# A minibinder against a J domain-containing protein

The starting design is a helical minibinder of 65 residues that lays its first and third helices against a mostly helical surface of a J domain-containing protein from Verrucomicrobiales. All structures and binding changes described here are computational predictions, not experimental observations.

Target: MANGQDYFSVLGLERRVDLDLGNLQQSYDRRCREVHPDNGGAREDFEVVREAFFTLQSPARRLRHWLETSGIEGTNRGSVPALVADRFEEINSLLQDSETVAQRHRNAQSALVRSMAEAEGLTLQGRLADVREEVAEAAGKLVSRFGNFDRLGPARVAEEAGETVRALTFLEKWEEQLRTAWARAGCW

Starting design: SPFFSDEDLEALREIADRYGVPFEELIDYEGISKFFALFLLDQVKKYYPDEYPEYEKFLRKILRR

In silico complex, binder last:
């Protein structure tokens, strides 16, 4: 199903999943100026340009869009790589610990219990930062495949690219959740 | 005790039991430093389990335990 909007075309970019983010930003800034009401851009909605930018900025959403606009469907279905599956319990446990520590800090009735929560919060913040780095490294390895995906084309890489979409989707969601937990642990 | 809530006493008792330290050694301002050192071991065990054995050996030498 390769219908609907092609966000690469919306931004005037080649259909390449291995995308230079600087070029993406430059194309976005140019398109925003072209569609601004002050410049007579009534035909193309500013919201469409914005959606194209945020979609292509995310490696997972960019790869999914690249596949879907090439007629490749079902990227949401199938297995996830072991590197993602093996981390589910650990990451979910850390996110739960972050909530628990924050609740203990909020609800503490004594200086001792509040100090315990603060001390655990600092230790947890360090662990969250380490796991964030591991998540970023895993995502980088997957993104490093994008050059080969462009070279071989979507039909030849459909299965591997689909698995990569699923893995990157989890990693990007985890990065957002871990970043939020990290920032909360630092807020005392 | 007016200085320790029930919540405090529970936390102190749990640490004392876990590490085999007499409860009375933890219930004073000198004991509070010892309590937090042992609480640090709990955090290391939870978040950095690979580092825990070395931290426990070092800390127990410092606390003479």
């Amino acid at each position: 199903m390769a219908n609907g909007q092609d966000y690469f075309s919306v931004l005037g970019l080649e259909r390449r999943v291995d995308l230079d983010l600087g070029n993406l930003q430059q194309s976005y800034d140019r398109r925003c100026r072209e569609v601004h009401p002050d410049n007579g851009g009534a035909r193309e909605d500013f919201e469409v340009v914005r959606e194209a930018f945020f979609t292509l900025q995310s490696p997972a959403r960019r790869l999914r869009h690249w596949l879907e606009t090439s007629g490749i469907e079902g990227t949401n279905r199938g297995s996830v790589p072991a590197l993602v599956a093996d981390r589910f319990e650990e990451i979910n446990s850390l996110l739960q610990d972050s909530e628990t520590v924050a609740q203990r800090h909020r609800n503490a009735q004594s200086a001792l219990v509040r100090s315990m929560a603060e001390a655990e919060g600092l230790t947890l913040q360090g662990r969250l930062a380490d796991v964030r780095e591991e998540v970023a490294e895993a995502a980088g390895k997957l993104v490093s495949r994008f050059g080969n995906f462009d070279r071989l084309g979507p039909a030849r890489v459909a299965e591997e690219a689909g698995e990569t979409v699923r893995a990157l989707t989890f990693l990007e969601k985890w990065e957002e959740q871990l970043r939020t937990a990290w920032a909360r642990a630092g807020c005392w | 005790s007016p200085f320790f809530s029930d919540e405090d006493l529970e936390a102190l008792r749990e640490i004392a039991d876990r590490y085999g330290v007499p409860f009375e050694e933890l219930i004073d301002y000198e004991g509070i430093s010892k309590f937090f050192a042992l609480f640090l071991l709990d955090q290391v065990k939870k978040y950095y389990p690979d580092e825990y054995p070395e931290y426990e050996k070092f800390l127990r030498k410092i606390l003479r335990r």

The binder's Ala11 and Leu12, on helix 1, join Phe35, Phe36 and Phe39, on helix 3, around the target's hydrophobic Leu112 and Met116. Farther along helix 3, Gln43, Lys46 and Tyr47 meet a more polar stretch that includes the target's Asp97, Glu120 and Thr123.

1. The first variant is F39M/Y47H. The binder's Phe39 rests on target Met116, while Tyr47 lies against target Leu94, Asp97, Glu120, Thr123, Leu124 and Arg127, hydrogen bonding to Glu120 and, through its own backbone, to Arg127. Predicted affinity falls sharply. No reliable pose emerges, but histidine is probably too short and polar to fill the tyrosine's site, and losing the ring at 39 may add to the cost.

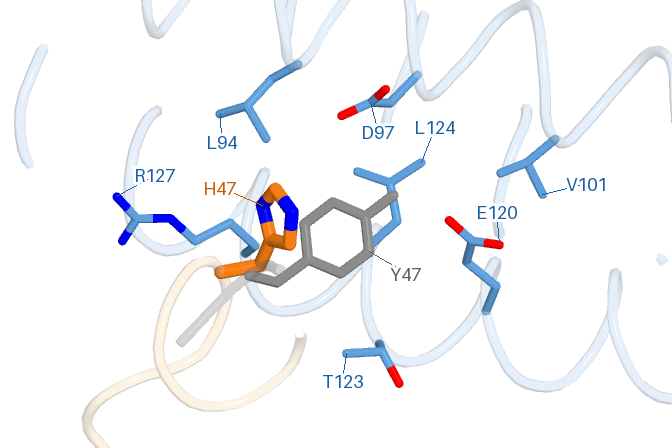
Y47H laid onto the earlier design's pose, with the old side chain gray, the new one orange and target residues, including Leu94, Glu120 and Leu124, blue. Each close-up shows one of several predicted models, with close polar atoms joined by dashes; the discussion ignores those that don't recur across predictions.

2. F39H/Y48Q replaces the same phenylalanine along with the binder's Tyr48, a loop residue that touches target Thr123 and Arg127 and hydrogen bonds to the latter's backbone. The pair is predicted to destabilize the complex severely. The new contacts are uncertain, though a polar histidine would plausibly make a poor cover for target Met116.

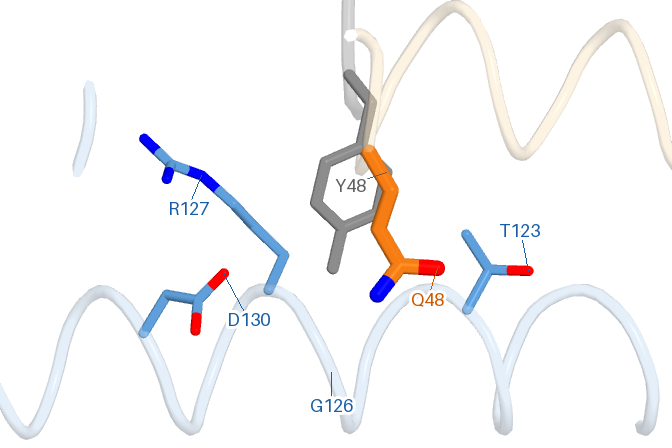
Y48Q beside target Thr123, Gly126, Arg127 and Asp130.

3. D8N/Y47R changes the binder's Tyr47 and its Asp8, which hydrogen bonds to target Ser110 and touches Leu112. This is predicted to weaken binding greatly, and the binder cannot be placed with confidence. Arginine might seem suited to the target's nearby acids, but it may be unable to reproduce the ring's fit against Leu94 and Leu124.

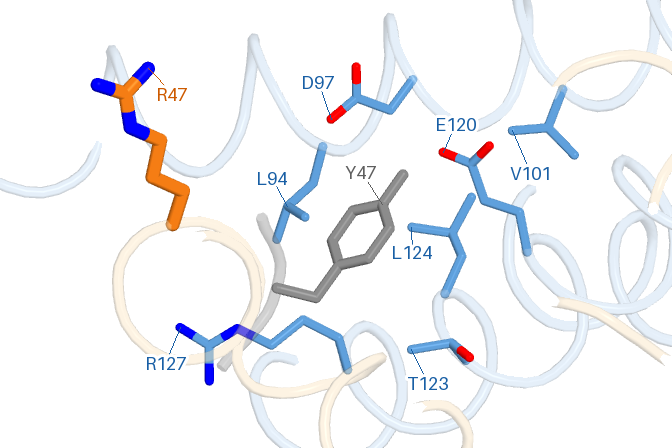
Y47R laid onto the earlier design's pose, among target Leu94, Asp97, Glu120 and Leu124.

4. F35L/Q43E alters helix 3, where Phe35 contacts target Leu112 and Met116, and Gln43 hydrogen bonds to target Thr123 and the backbone of Glu120. Predicted affinity drops steeply, with no dependable pose. A likely contributor is the new negative charge beside target Glu120, although the smaller side chain at 35 could also loosen the packing.

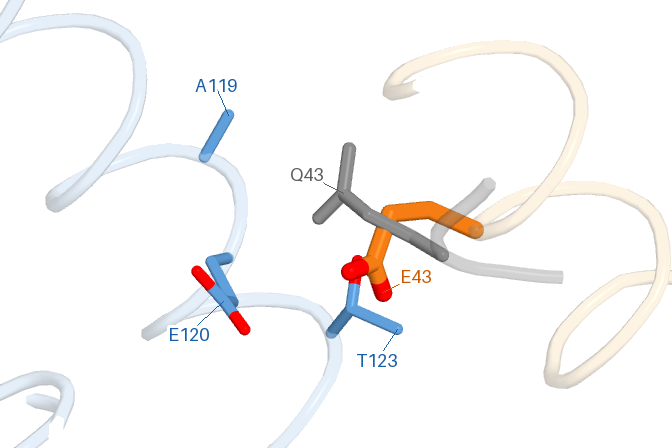
Q43E with target Ala119, Glu120 and Thr123.

5. I32L/Q43L replaces the same hydrogen-bonding glutamine, together with the binder's Ile32, which has no persistent target contact. The variant is predicted to strengthen binding and becomes the best design so far. Leu43 lies against target Ala119, Glu120 and Thr123, while Leu32 makes no lasting contact here. Covering the nonpolar parts of this patch may be worth more than the lost hydrogen bonds, though the two substitutions are not tested separately.

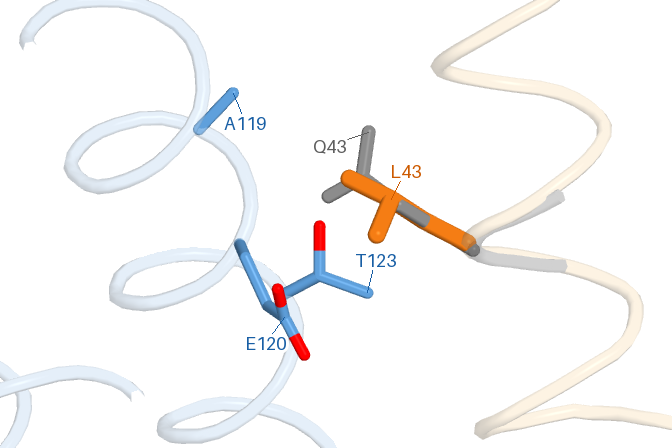
Q43L with target Ala119, Glu120 and Thr123.

6. L12I/Y48R is made on that design, where the binder's Leu12 touches target Leu112, and Tyr48 contacts target Thr123 and Arg127 and hydrogen bonds to the backbone of Gly126 and Arg127. Predicted affinity rises, and both substitutions are carried forward. Ile12 still meets Leu112, Arg48 only grazes target Gly126, Arg127 and Asp130, and the binder's Tyr47 loses its backbone hydrogen bond to Arg127. These contacts do not explain the gain, but they suggest that Tyr48 is dispensable.

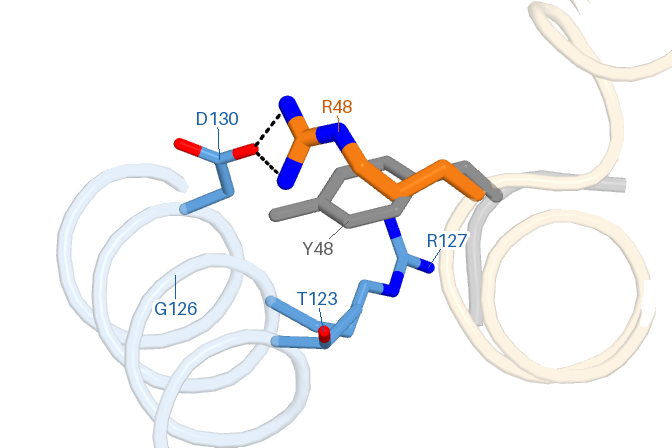
Y48R near target Gly126, Arg127 and Asp130.

7. A11Y/L43Y puts tyrosines in place of the binder's Ala11, which touches target Met116, and Leu43, which covers target Ala119, Glu120 and Thr123. It is predicted to impair binding severely. With no trustworthy pose, crowding is only an inference: either ring may be too large for its place.

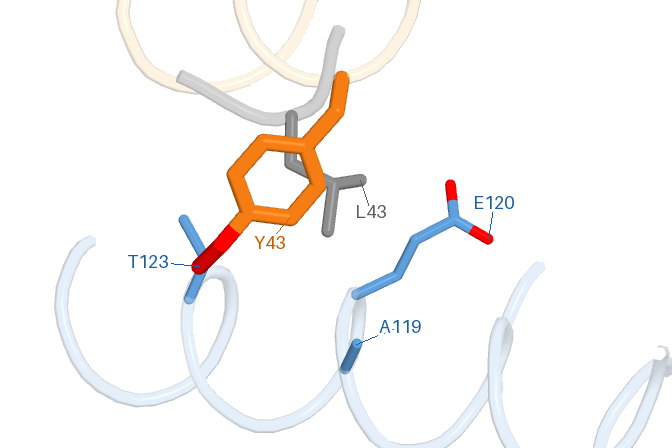
L43Y with target Ala119, Glu120 and Thr123.

8. E7R/D8T replaces two acids on helix 1: Glu7, against target Val113, and Asp8, which bonds to target Ser110. Predicted affinity falls far below that of the best design so far, and the binding geometry is unresolved. Threonine may fail to reach Ser110, and the reversed charge at 7 may be unwelcome near target Arg104.

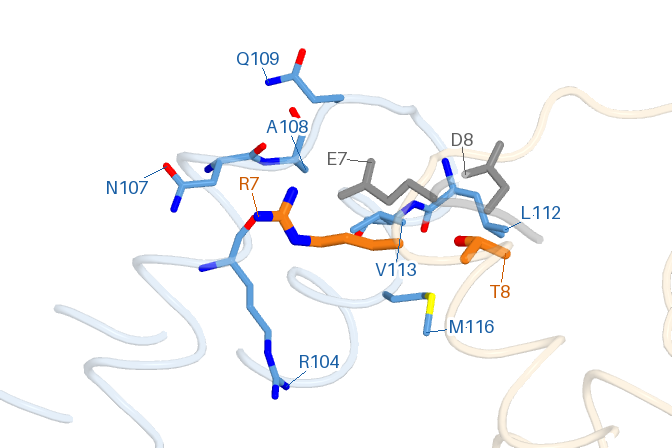
E7R/D8T laid onto the earlier design's pose, with target Arg104, Gln109, Leu112 and Val113.

9. F35L/F39A exchanges two binder phenylalanines that rest on target Met116, with Phe35 also reaching Leu112. The change is predicted to destabilize the complex greatly and yields no convincing pose. The smaller side chains probably leave the methionine poorly covered, although their separate costs are unknown.

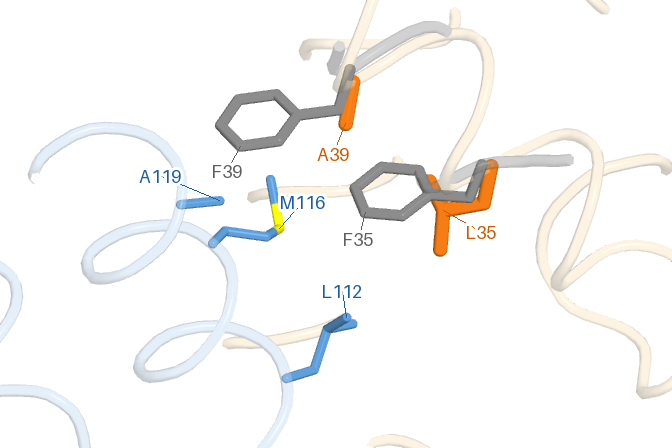
F35L/F39A with target Leu112, Met116 and Ala119.

10. E7Q/Y47R alters the binder's Glu7, on target Val113, and Tyr47, which still contacts target Leu94 and Leu124 and bonds to Glu120. A large fall in predicted affinity follows, without a reliable pose. Replacing Tyr47 has now fared badly alongside three different substitutions, which points to its ring and hydroxyl as an anchor.

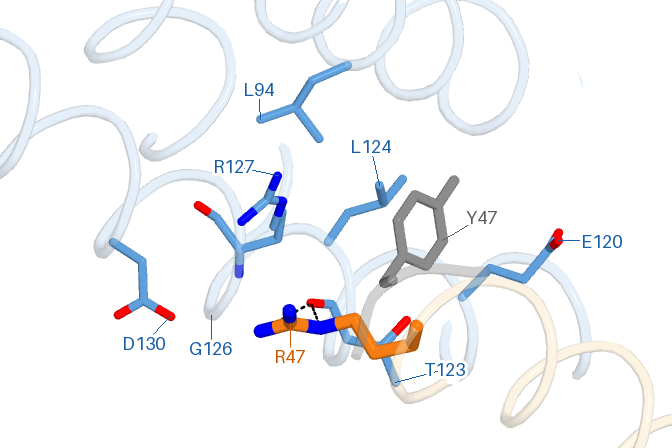
Y47R with target Leu94, Glu120, Leu124 and Arg127.

11. A11K/L43E introduces charges at the binder's Ala11, next to target Met116, and Leu43, over target Ala119, Glu120 and Thr123. These are predicted to weaken binding drastically, leaving the pose uncertain. Burying either charge is likely to be costly, and glutamate at 43 may be repelled by Glu120, as suspected in variant 4.

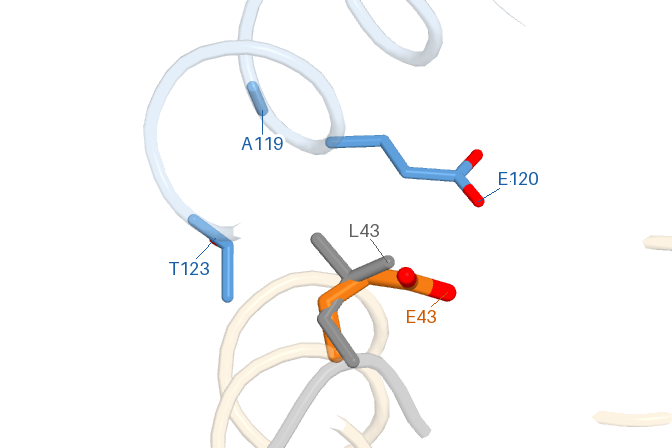
L43E with target Ala119, Glu120 and Thr123.

12. F36W/L43Q enlarges the binder's Phe36, which contacts target Leu112, Ser115 and Met116, and returns Leu43 to glutamine. Predicted affinity is essentially unchanged, and neither substitution is kept. Trp36 has the same partners as the phenylalanine, Gln43 lacks leucine's contact with target Ala119, and the binder's Glu7 gains a contact with target Gln109 and a hydrogen bond to the Ser110 backbone. The substitutions may be neutral or may offset each other.

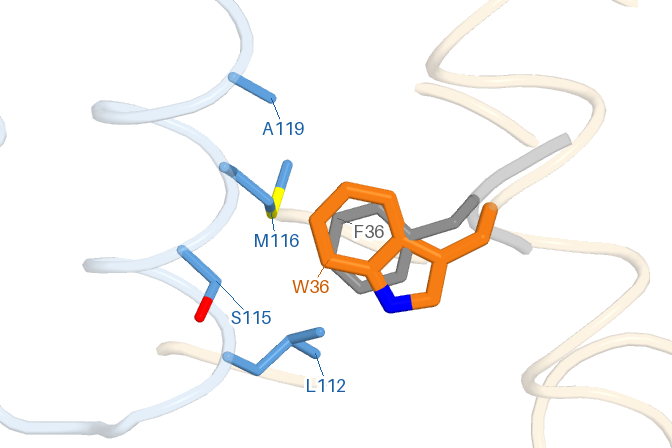
F36W with target Leu112, Ser115, Met116 and Ala119.

13. I27T/F36W pairs the same replacement of Phe36 with one at Ile27, on helix 2 and without steady target contact. This is predicted to improve binding, giving a new best design so far. Trp36 now reaches target Ala119 as well as Leu112, Ser115 and Met116, and the binder's Glu7 again engages target Gln109 and Ser110. The broader ring may pay off when Leu43 is also there to cover Ala119, though Thr27 could contribute indirectly.

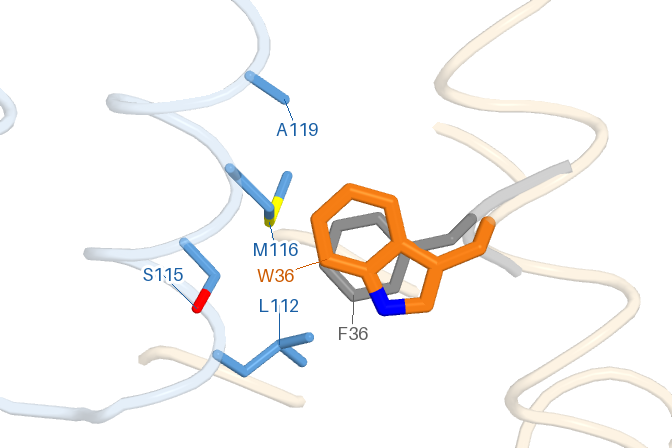
F36W beside target Leu112, Ser115, Met116 and Ala119.

14. D28A/R64G changes the binder's Asp28, in a loop, and Arg64, on helix 4, neither of which regularly touches the target. Predicted affinity holds about level, so the variant is set aside. The new residues also stay off the interface, which probably accounts for the result.

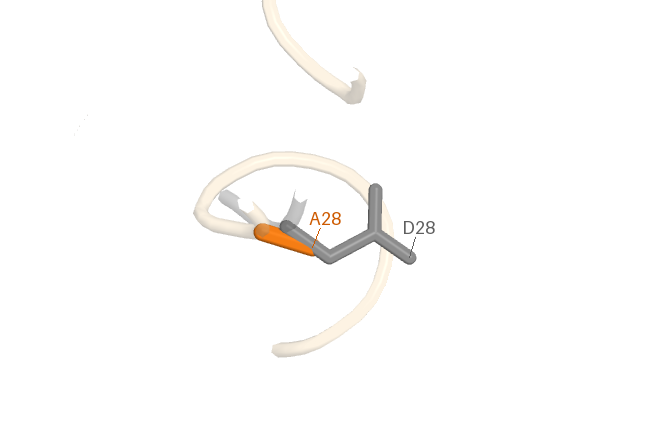
D28A, with no target residue close enough to be drawn.

15. F4Y/L63I alters the binder's Phe4, in a loop, and Leu63, on helix 4, both lacking stable target contacts. The pair is predicted to leave binding much as it is and is not retained. Ile63 stays clear of the target, and Tyr4 brushes target Leu112, apparently too lightly to matter.

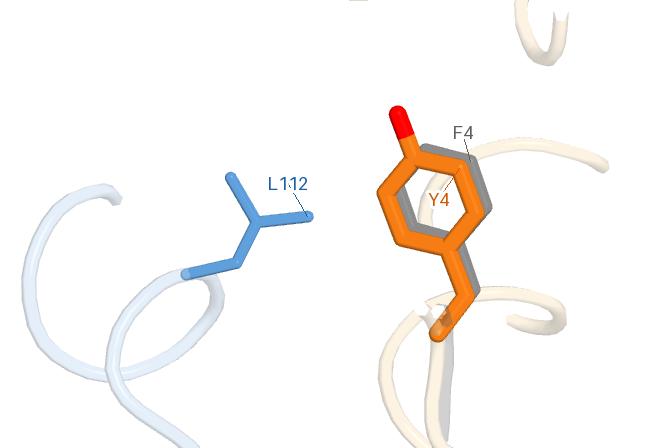
F4Y near target Leu112.

16. Y19M/F58L replaces the binder's Tyr19, on helix 1, and Phe58, on helix 4, neither in sustained contact with the target. There is no appreciable change in predicted affinity, and the best design so far stands. Neither new residue joins the interface, and an added contact between binder Glu7 and target Ala108 brings no evident benefit.

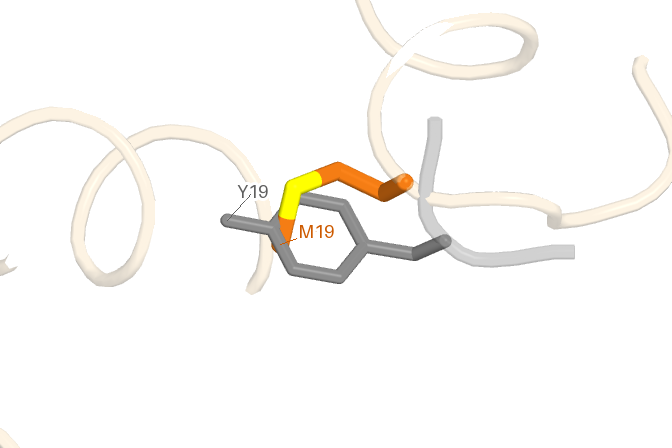
Y19M, with no target residue near enough to show.

The overall best is variant 13, carrying L12I/I27T/I32L/F36W/Q43L/Y48R. Its interface is modelled with confidence, and it is predicted to bind far more strongly than the starting design.

Final design: SPFFSDEDLEAIREIADRYGVPFEELTDYEGLSKFWALFLLDLVKKYRPDEYPEYEKFLRKILRR

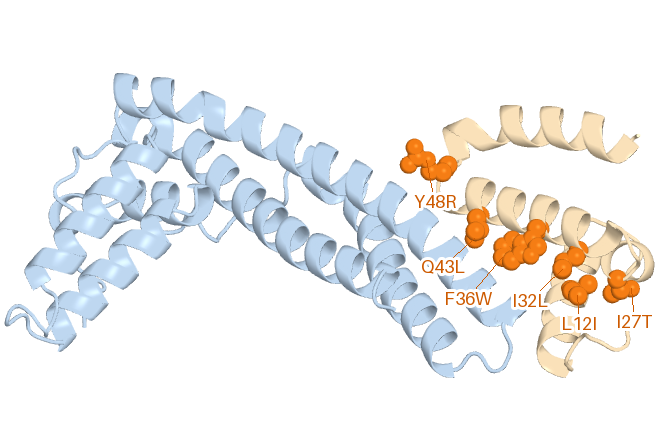
The final complex, with the target pale blue, the binder pale orange and the side chains that differ from the start as orange spheres.

The predictions favor a binder that surrounds target Leu112 and Met116 with nonpolar side chains: a small Ala11, aliphatic Ile12 and Leu32 (which touches Leu112 in the final model), and aromatic Phe35, Trp36 and Phe39. Trp36 and Leu43 extend this cover to target Ala119. At one end of the interface, the binder's Tyr47 sets its ring against target Leu94 and Leu124 and hydrogen bonds to Asp97 and Glu120, both of which form salt bridges with binder Lys46. At the other, the binder's Glu7 and Asp8 hydrogen bond to the target loop at Gln109 and Ser110.

Because the substitutions come in pairs, individual costs remain inferences, but the predictions argue against replacing Tyr47, giving up the phenylalanines at 35 and 39, removing the acids at 7 and 8, or putting a charge or a bulky ring at 11 or 43. Changes confined to positions away from the interface bring little predicted gain.